# Shaping a nanobody against an Aeromonas Cro/CI family regulator

The target is a Cro/CI family transcriptional regulator from Aeromonas, or possibly one domain of it. The site combines a partly hydrophobic helical surface with loops that offer exposed backbone and charged side chains.

Target sequence: MKKHEVIGYFGNMARAMKAIGISRSLAVKWGEVIPAQHAVSFVIASNGELRLGLEDYPLLKEQDHSTQQAA

Starting nanobody: QVQLVETGGGLVQPGGSLRLSCTASGFTFSYYYDNWVRQAPGKGLEWLSSISTSGGTILYADSVKGRFTISRDNAKNTLYLQMNSLQPDDTAVYFCAKVVVRDGYLTIVYWGQGTQVTVSS

Predicted complex (target, then binder):
């Protein structure tokens, strides 16, 4: 999830930070890719309209778990 | 029909504790994140905590670290939030939310109805 996607959904970063209850000063430290915990927050706050891609967040993958039925 | 039902809210004095539960029915996805969020009067949604299905990944908002504990009982299909050291600013409607992992994305969100927590002296 990229900063510009979040800005596009909420209108500006200040509104986005308010939507997930986080201080604007924390967002200054973010790169273009949103930290994992905040990206999850934005998925929830957007009711799933913002999407978190696991390609950008491998630590959120459960041990290379596939969502397809393997057995 | 997917149903998420929160219970365990109520009135508590400052410094008190509550344990919230969220029981799911009709939810058939095997890969998802469970979440607690809250909404105080006149405010937006505040994400509090997330836990993966395996319990291997747990996240907390800074505002609740050390006071709140997320857990799950997969046999009962139930999500828990243990809330300690409650303060008046914790007064809100508390919701559980399930976020499905699909095609390499977290996207589809299912919501509970919410349970009121009031912290007042």

Numbering runs sequentially along each chain, not by an antibody scheme. At the outset, the nanobody's CDR1 and CDR2 loops gather around target Glu62, its framework rests against the helix bearing Ile44, and CDR3 pairs with the backbone of target Leu52 and Leu54.

All structures and binding effects here are computed, not measured. Each candidate is built on, and compared with, the best design so far, called the template.

## S54Y

Looking at S54Y, the predicted binding verdict is unfavorable. Binder Ser54 hydrogen-bonds to target Glu62 through both backbone and hydroxyl. A rigid aromatic ring may fit poorly here, but the candidate cannot be placed reliably enough to tell.

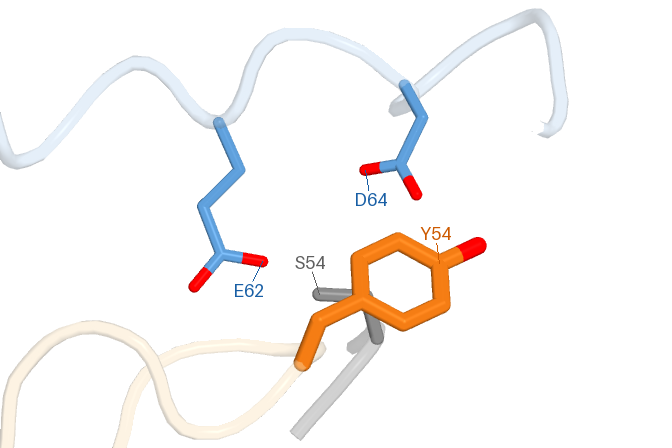
S54Y, with the old side chain gray, the new one orange, and target Glu62 and Asp64 blue. These views use one predicted model apiece and draw its polar contacts as dashes; the discussion ignores those that don't recur across predictions.

## S54T+Y105D

Under S54T+Y105D, predicted binding is worse, and the binding geometry is uncertain. Binder Tyr105 normally lies against target Arg51, Leu52 and Gly53. Losing that ring could hurt, as could adding a branched threonine beside target Glu62.

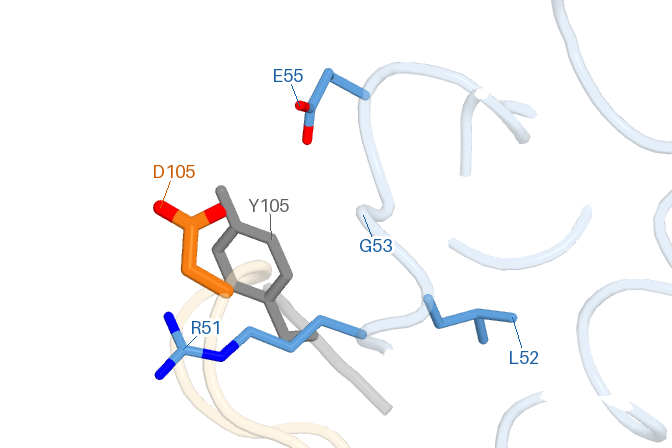
Y105D beside target Arg51, Leu52, Gly53 and Glu55.

## S54K+G56R

The model says S54K+G56R strengthens the interface. Binder Lys54 trades serine's hydrogen bonds for packing against target Glu62, while Arg56 reaches the backbone of target Gln63 with a hydrogen bond that glycine lacked. Positive charge plausibly suits this acidic loop, though neither replacement can be credited alone. Both enter the template.

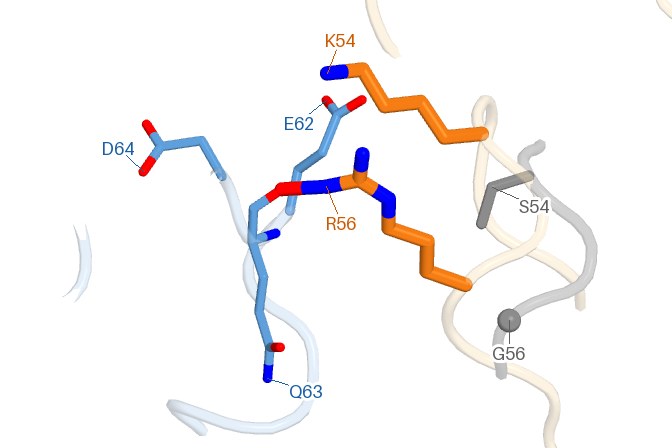
S54K+G56R with target Glu62, Gln63 and Asp64.

## R56D+Y105L

For R56D+Y105L, the computed verdict is strongly unfavorable, and no dependable complex emerges. The binder gives up the arginine that bonds to target Gln63 and the ring covering target Arg51 and Gly53. Aspartate may also be repelled by the acidic loop.

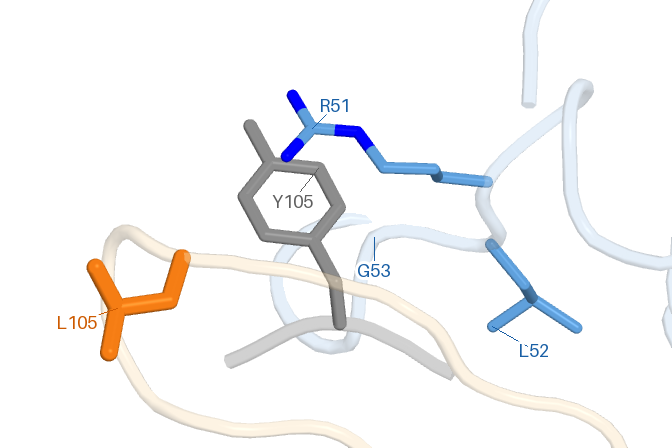
Y105L laid onto the template's pose, with target Arg51, Leu52 and Gly53.

## S50R

Under S50R, binding is expected to be far worse. Binder Ser50 only grazes target Val40, so there is little contact to lose. I suspect a long, charged arginine cannot be accommodated beside that hydrophobic surface, although the candidate's placement is unresolved.

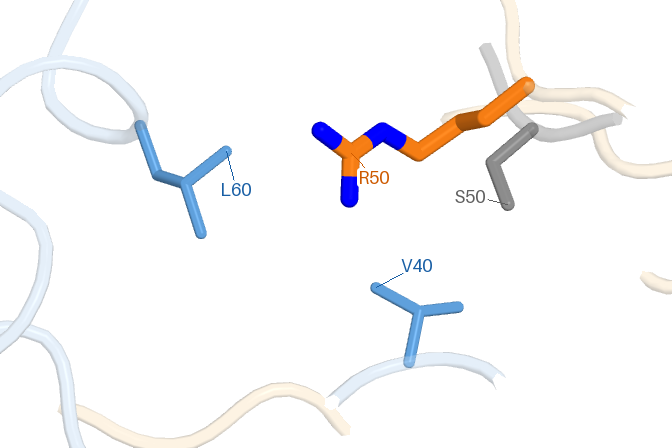
S50R near target Val40 and Leu60.

## G104S

The model says G104S leaves the interface about as strong as before. Either residue hydrogen-bonds backbone to backbone with target Leu54, which probably explains the tolerance. Binder Arg56 adds a backbone hydrogen bond to target Glu62 without evident benefit, and the template keeps glycine.

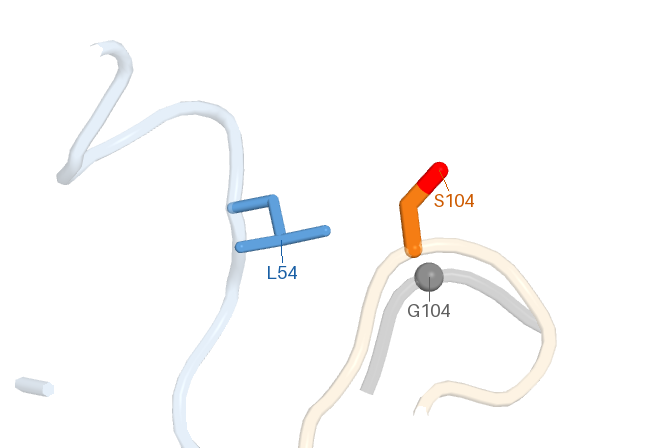
G104S next to target Leu54.

## Y105R+I108P

Looking at Y105R+I108P, the prediction is unfavorable. Binder Arg105 puts positive charge near target Arg51, where tyrosine offered packing, and Pro108 loses isoleucine's marginal touch on target Gly48. The nanobody shifts, and its Tyr33 loses a hydrogen bond to target Leu60. Charge repulsion and proline's constrained backbone are both plausible causes.

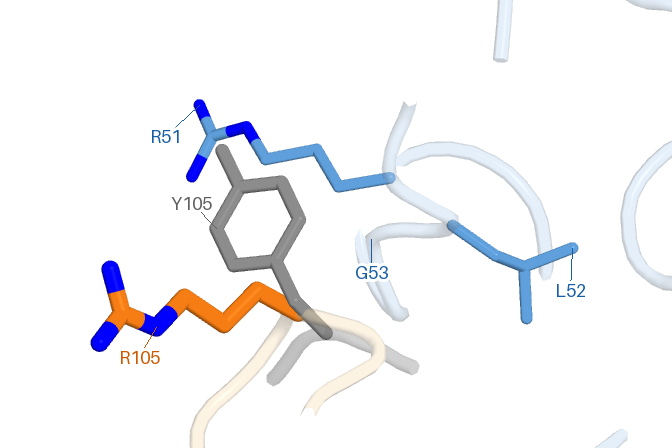
Y105R with target Arg51, Leu52 and Gly53.

## K54V+L106E

With K54V+L106E, modelled binding is worse. Binder Val54 still rests on target Glu62, but Glu106 abandons leucine's packing against target Leu52 and Leu54, along with its backbone bond to Leu52. Binder Gly104 also loses its backbone pairing. A carboxylate seems ill suited to this leucine patch, though the valine may contribute too.

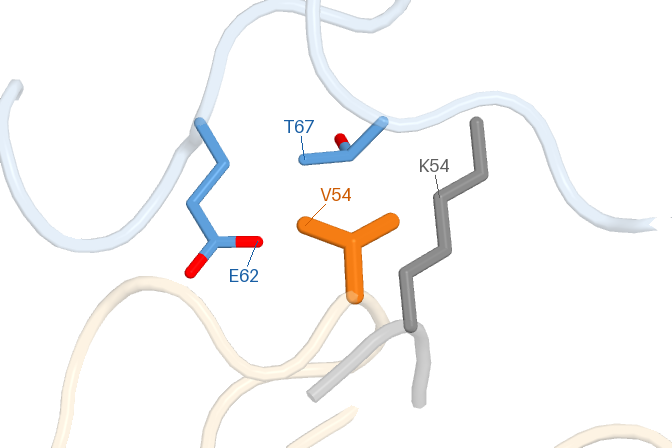
K54V near target Glu62 and Thr67.

## T53S+V99I

T53S+V99I is predicted to strengthen the interface. Binder Val99 only brushes target Val43 and Ile44, whereas isoleucine, one carbon larger, packs against both. Framework Trp47 also gains contact with target Ile44. Binder Ser53 just reaches target Glu62, where the template's threonine had no steady hold. Better hydrophobic filling is an attractive explanation, but the replacements are not separated. Both are carried forward.

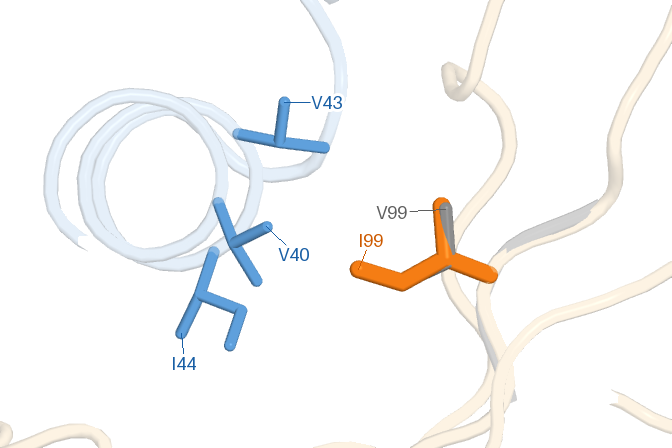
V99I with target Val40, Val43 and Ile44.

## T57I

For T57I, the computed binding verdict is favorable. Binder Ile57 keeps threonine's contact with target Leu60 and extends to Glu62, presumably because it offers more nonpolar surface. Binder Phe29, Ser30 and Tyr31 also engage target Gln68, an indirect change that the local contacts do not explain. Ile57 joins the template.

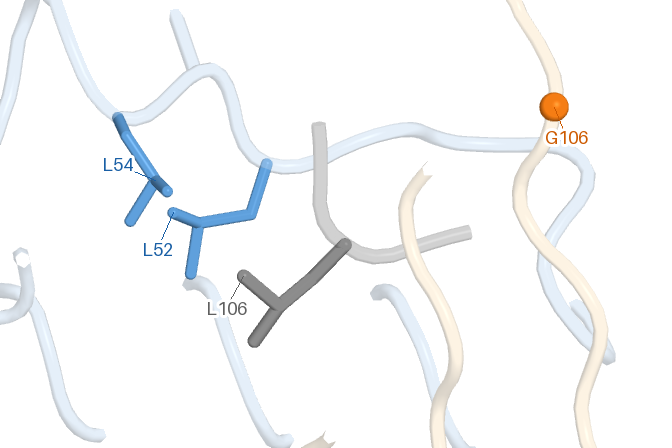
T57I alongside target Leu59, Leu60, Lys61 and Glu62.

## S52K

Under S52K, predicted binding is far worse. Binder Ser52 sits against target Glu62 and hydrogen-bonds to it, whereas lysine merely skims target Leu60. CDR1 also loses contacts with target Glu62 and Gln68. Complementary charge apparently cannot substitute for a small, well-placed hydroxyl.

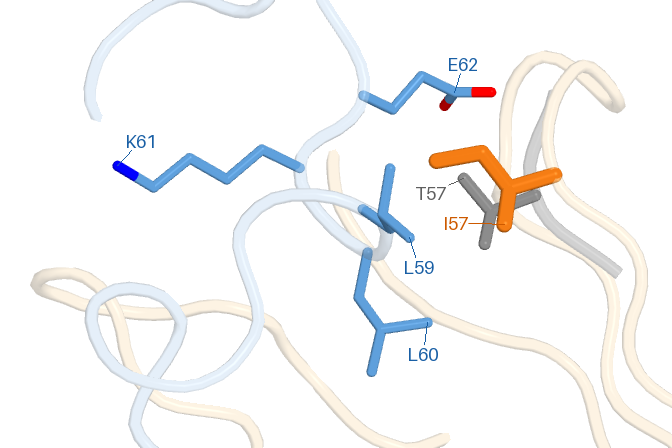
S52K with target Leu60, Glu62 and Asp64.

## S52N+L106M

The model says S52N+L106M greatly weakens the interface. Binder Asn52 hardly reaches target Glu62, and CDR1 contacts again fall away. Binder Met106 preserves the backbone bond and packing with target Leu52 but exchanges Leu54 for Leu60. The resemblance to S52K points toward the loss of serine, without clearing methionine.

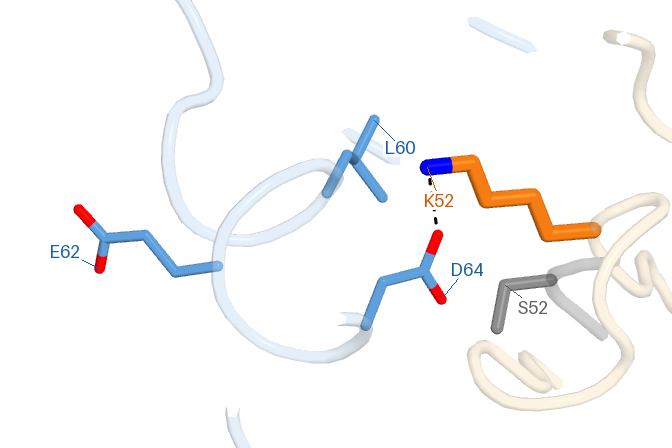
L106M among target Val40, Leu52, Leu54 and Leu60.

## Y31N

Looking at Y31N, the predicted verdict is unfavorable. Binder Tyr31 packs against target Glu62 and His65, bonds to the Glu62 backbone, and uses its own backbone to hold Gln68. Asparagine maintains none of this, probably for lack of reach and surface. New hydrogen bonds from binder Ser53 to target Glu62 do not compensate.

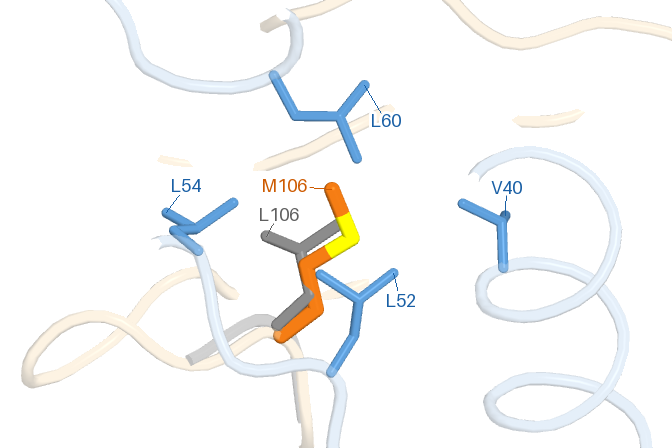
Y31N with target Leu60, Glu62, His65 and Gln68.

## F29Q+Y105I

Under F29Q+Y105I, computed binding is worse. Binder Gln29 drops phenylalanine's contact with target Gln68, and the neighboring backbone bonds to that residue disappear. Binder Ile105 retains target Arg51 but no longer covers Gly53. Either position may need the broad face of a ring.

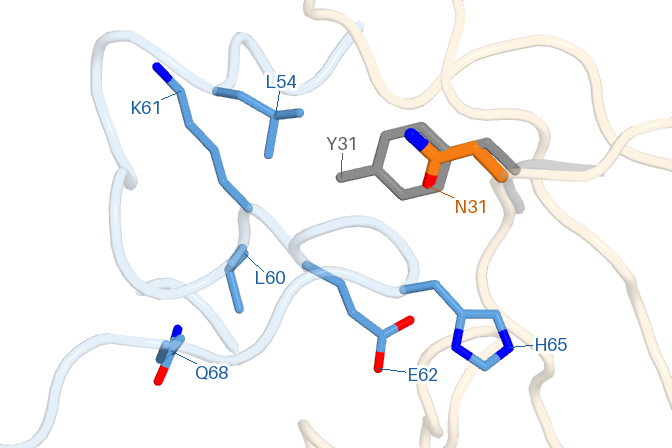
Y105I beside target Arg51, Leu52 and Gly53.

## S30G+K54S

S30G+K54S is predicted to weaken the interface. With Gly30, the binder's CDR1 lets go of target Gln68. In this template, binder Lys54 lies along target Glu62, Asp64 and His65 and bonds to the Asp64 backbone, while serine engages only Glu62. Glycine's flexibility and serine's shorter reach could each be responsible.

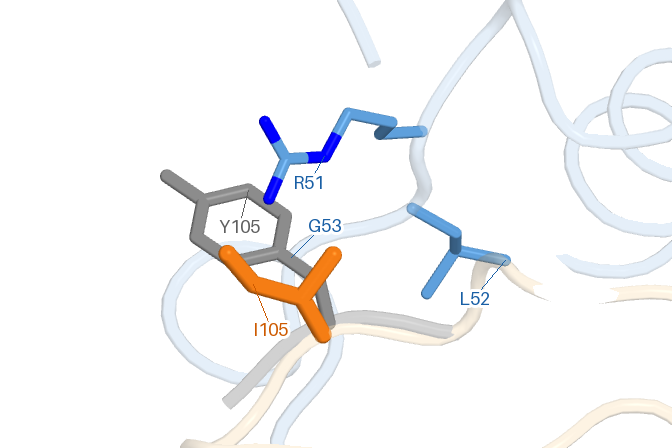
Y105I is replaced in this view.



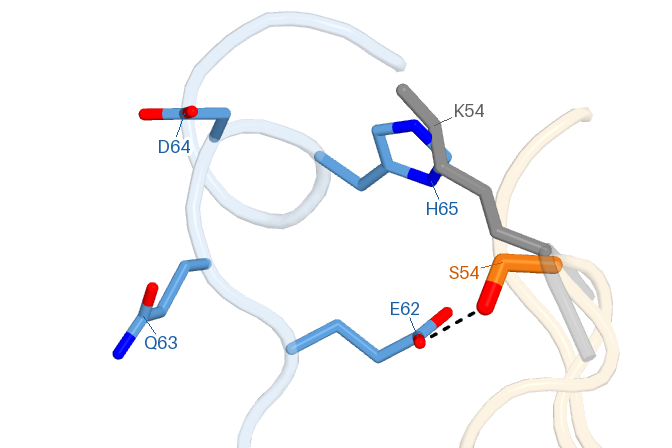
K54S with target Glu62, Gln63, Asp64 and His65.

## T53S+S54K+G56R+T57I+V99I

The best design overall carries these five replacements. It is predicted to bind far better than the starting nanobody, and its interface is modelled with confidence.

Final sequence: QVQLVETGGGLVQPGGSLRLSCTASGFTFSYYYDNWVRQAPGKGLEWLSSISSKGRIILYADSVKGRFTISRDNAKNTLYLQMNSLQPDDTAVYFCAKIVVRDGYLTIVYWGQGTQVTVSS

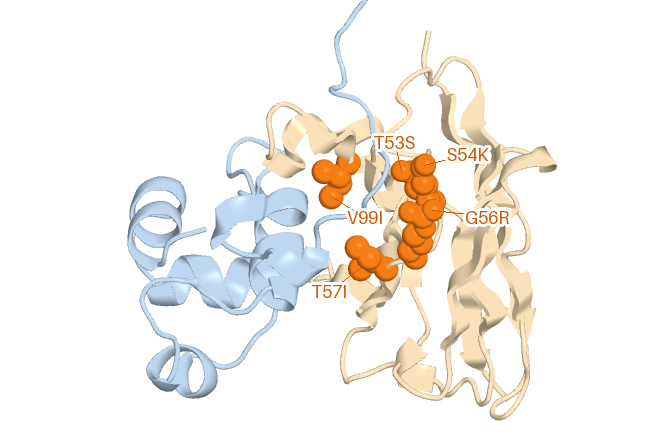
The whole final complex, with the target pale blue, the binder pale orange, and side chains that differ from the start as orange spheres.

## What this target wants

Around the target's acidic Glu62 to Asp64 loop, the predictions favor a small hydroxyl at binder position 52, tyrosine at 31, and long basic side chains at 54 and 56, whose benefit is seen as a pair. Isoleucine at 57 spans target Leu60 and Glu62, and binder Phe29 and Ser30 help hold target Gln68.

On the hydrophobic surfaces, the favored design sets binder Ile99, Trp47 and Trp111 around target Ile44, and binder Leu106 against target Leu52 and Leu54. Binder positions 104 and 106 supply backbone pairing, with glycine or serine acceptable at 104. Tyrosine is the safest choice at 105, over target Arg51 and Gly53, although every alternative comes with a second replacement.

The predictions argue against arginine at binder position 50, larger residues at 52, tyrosine at 54 and loss of the ring at 31. More tentatively, they disfavor acids at 56 or 106 and either charge at 105. Positive charge appears useful where a long side chain can lie along the acidic loop, and costly where it displaces a small residue close against the target.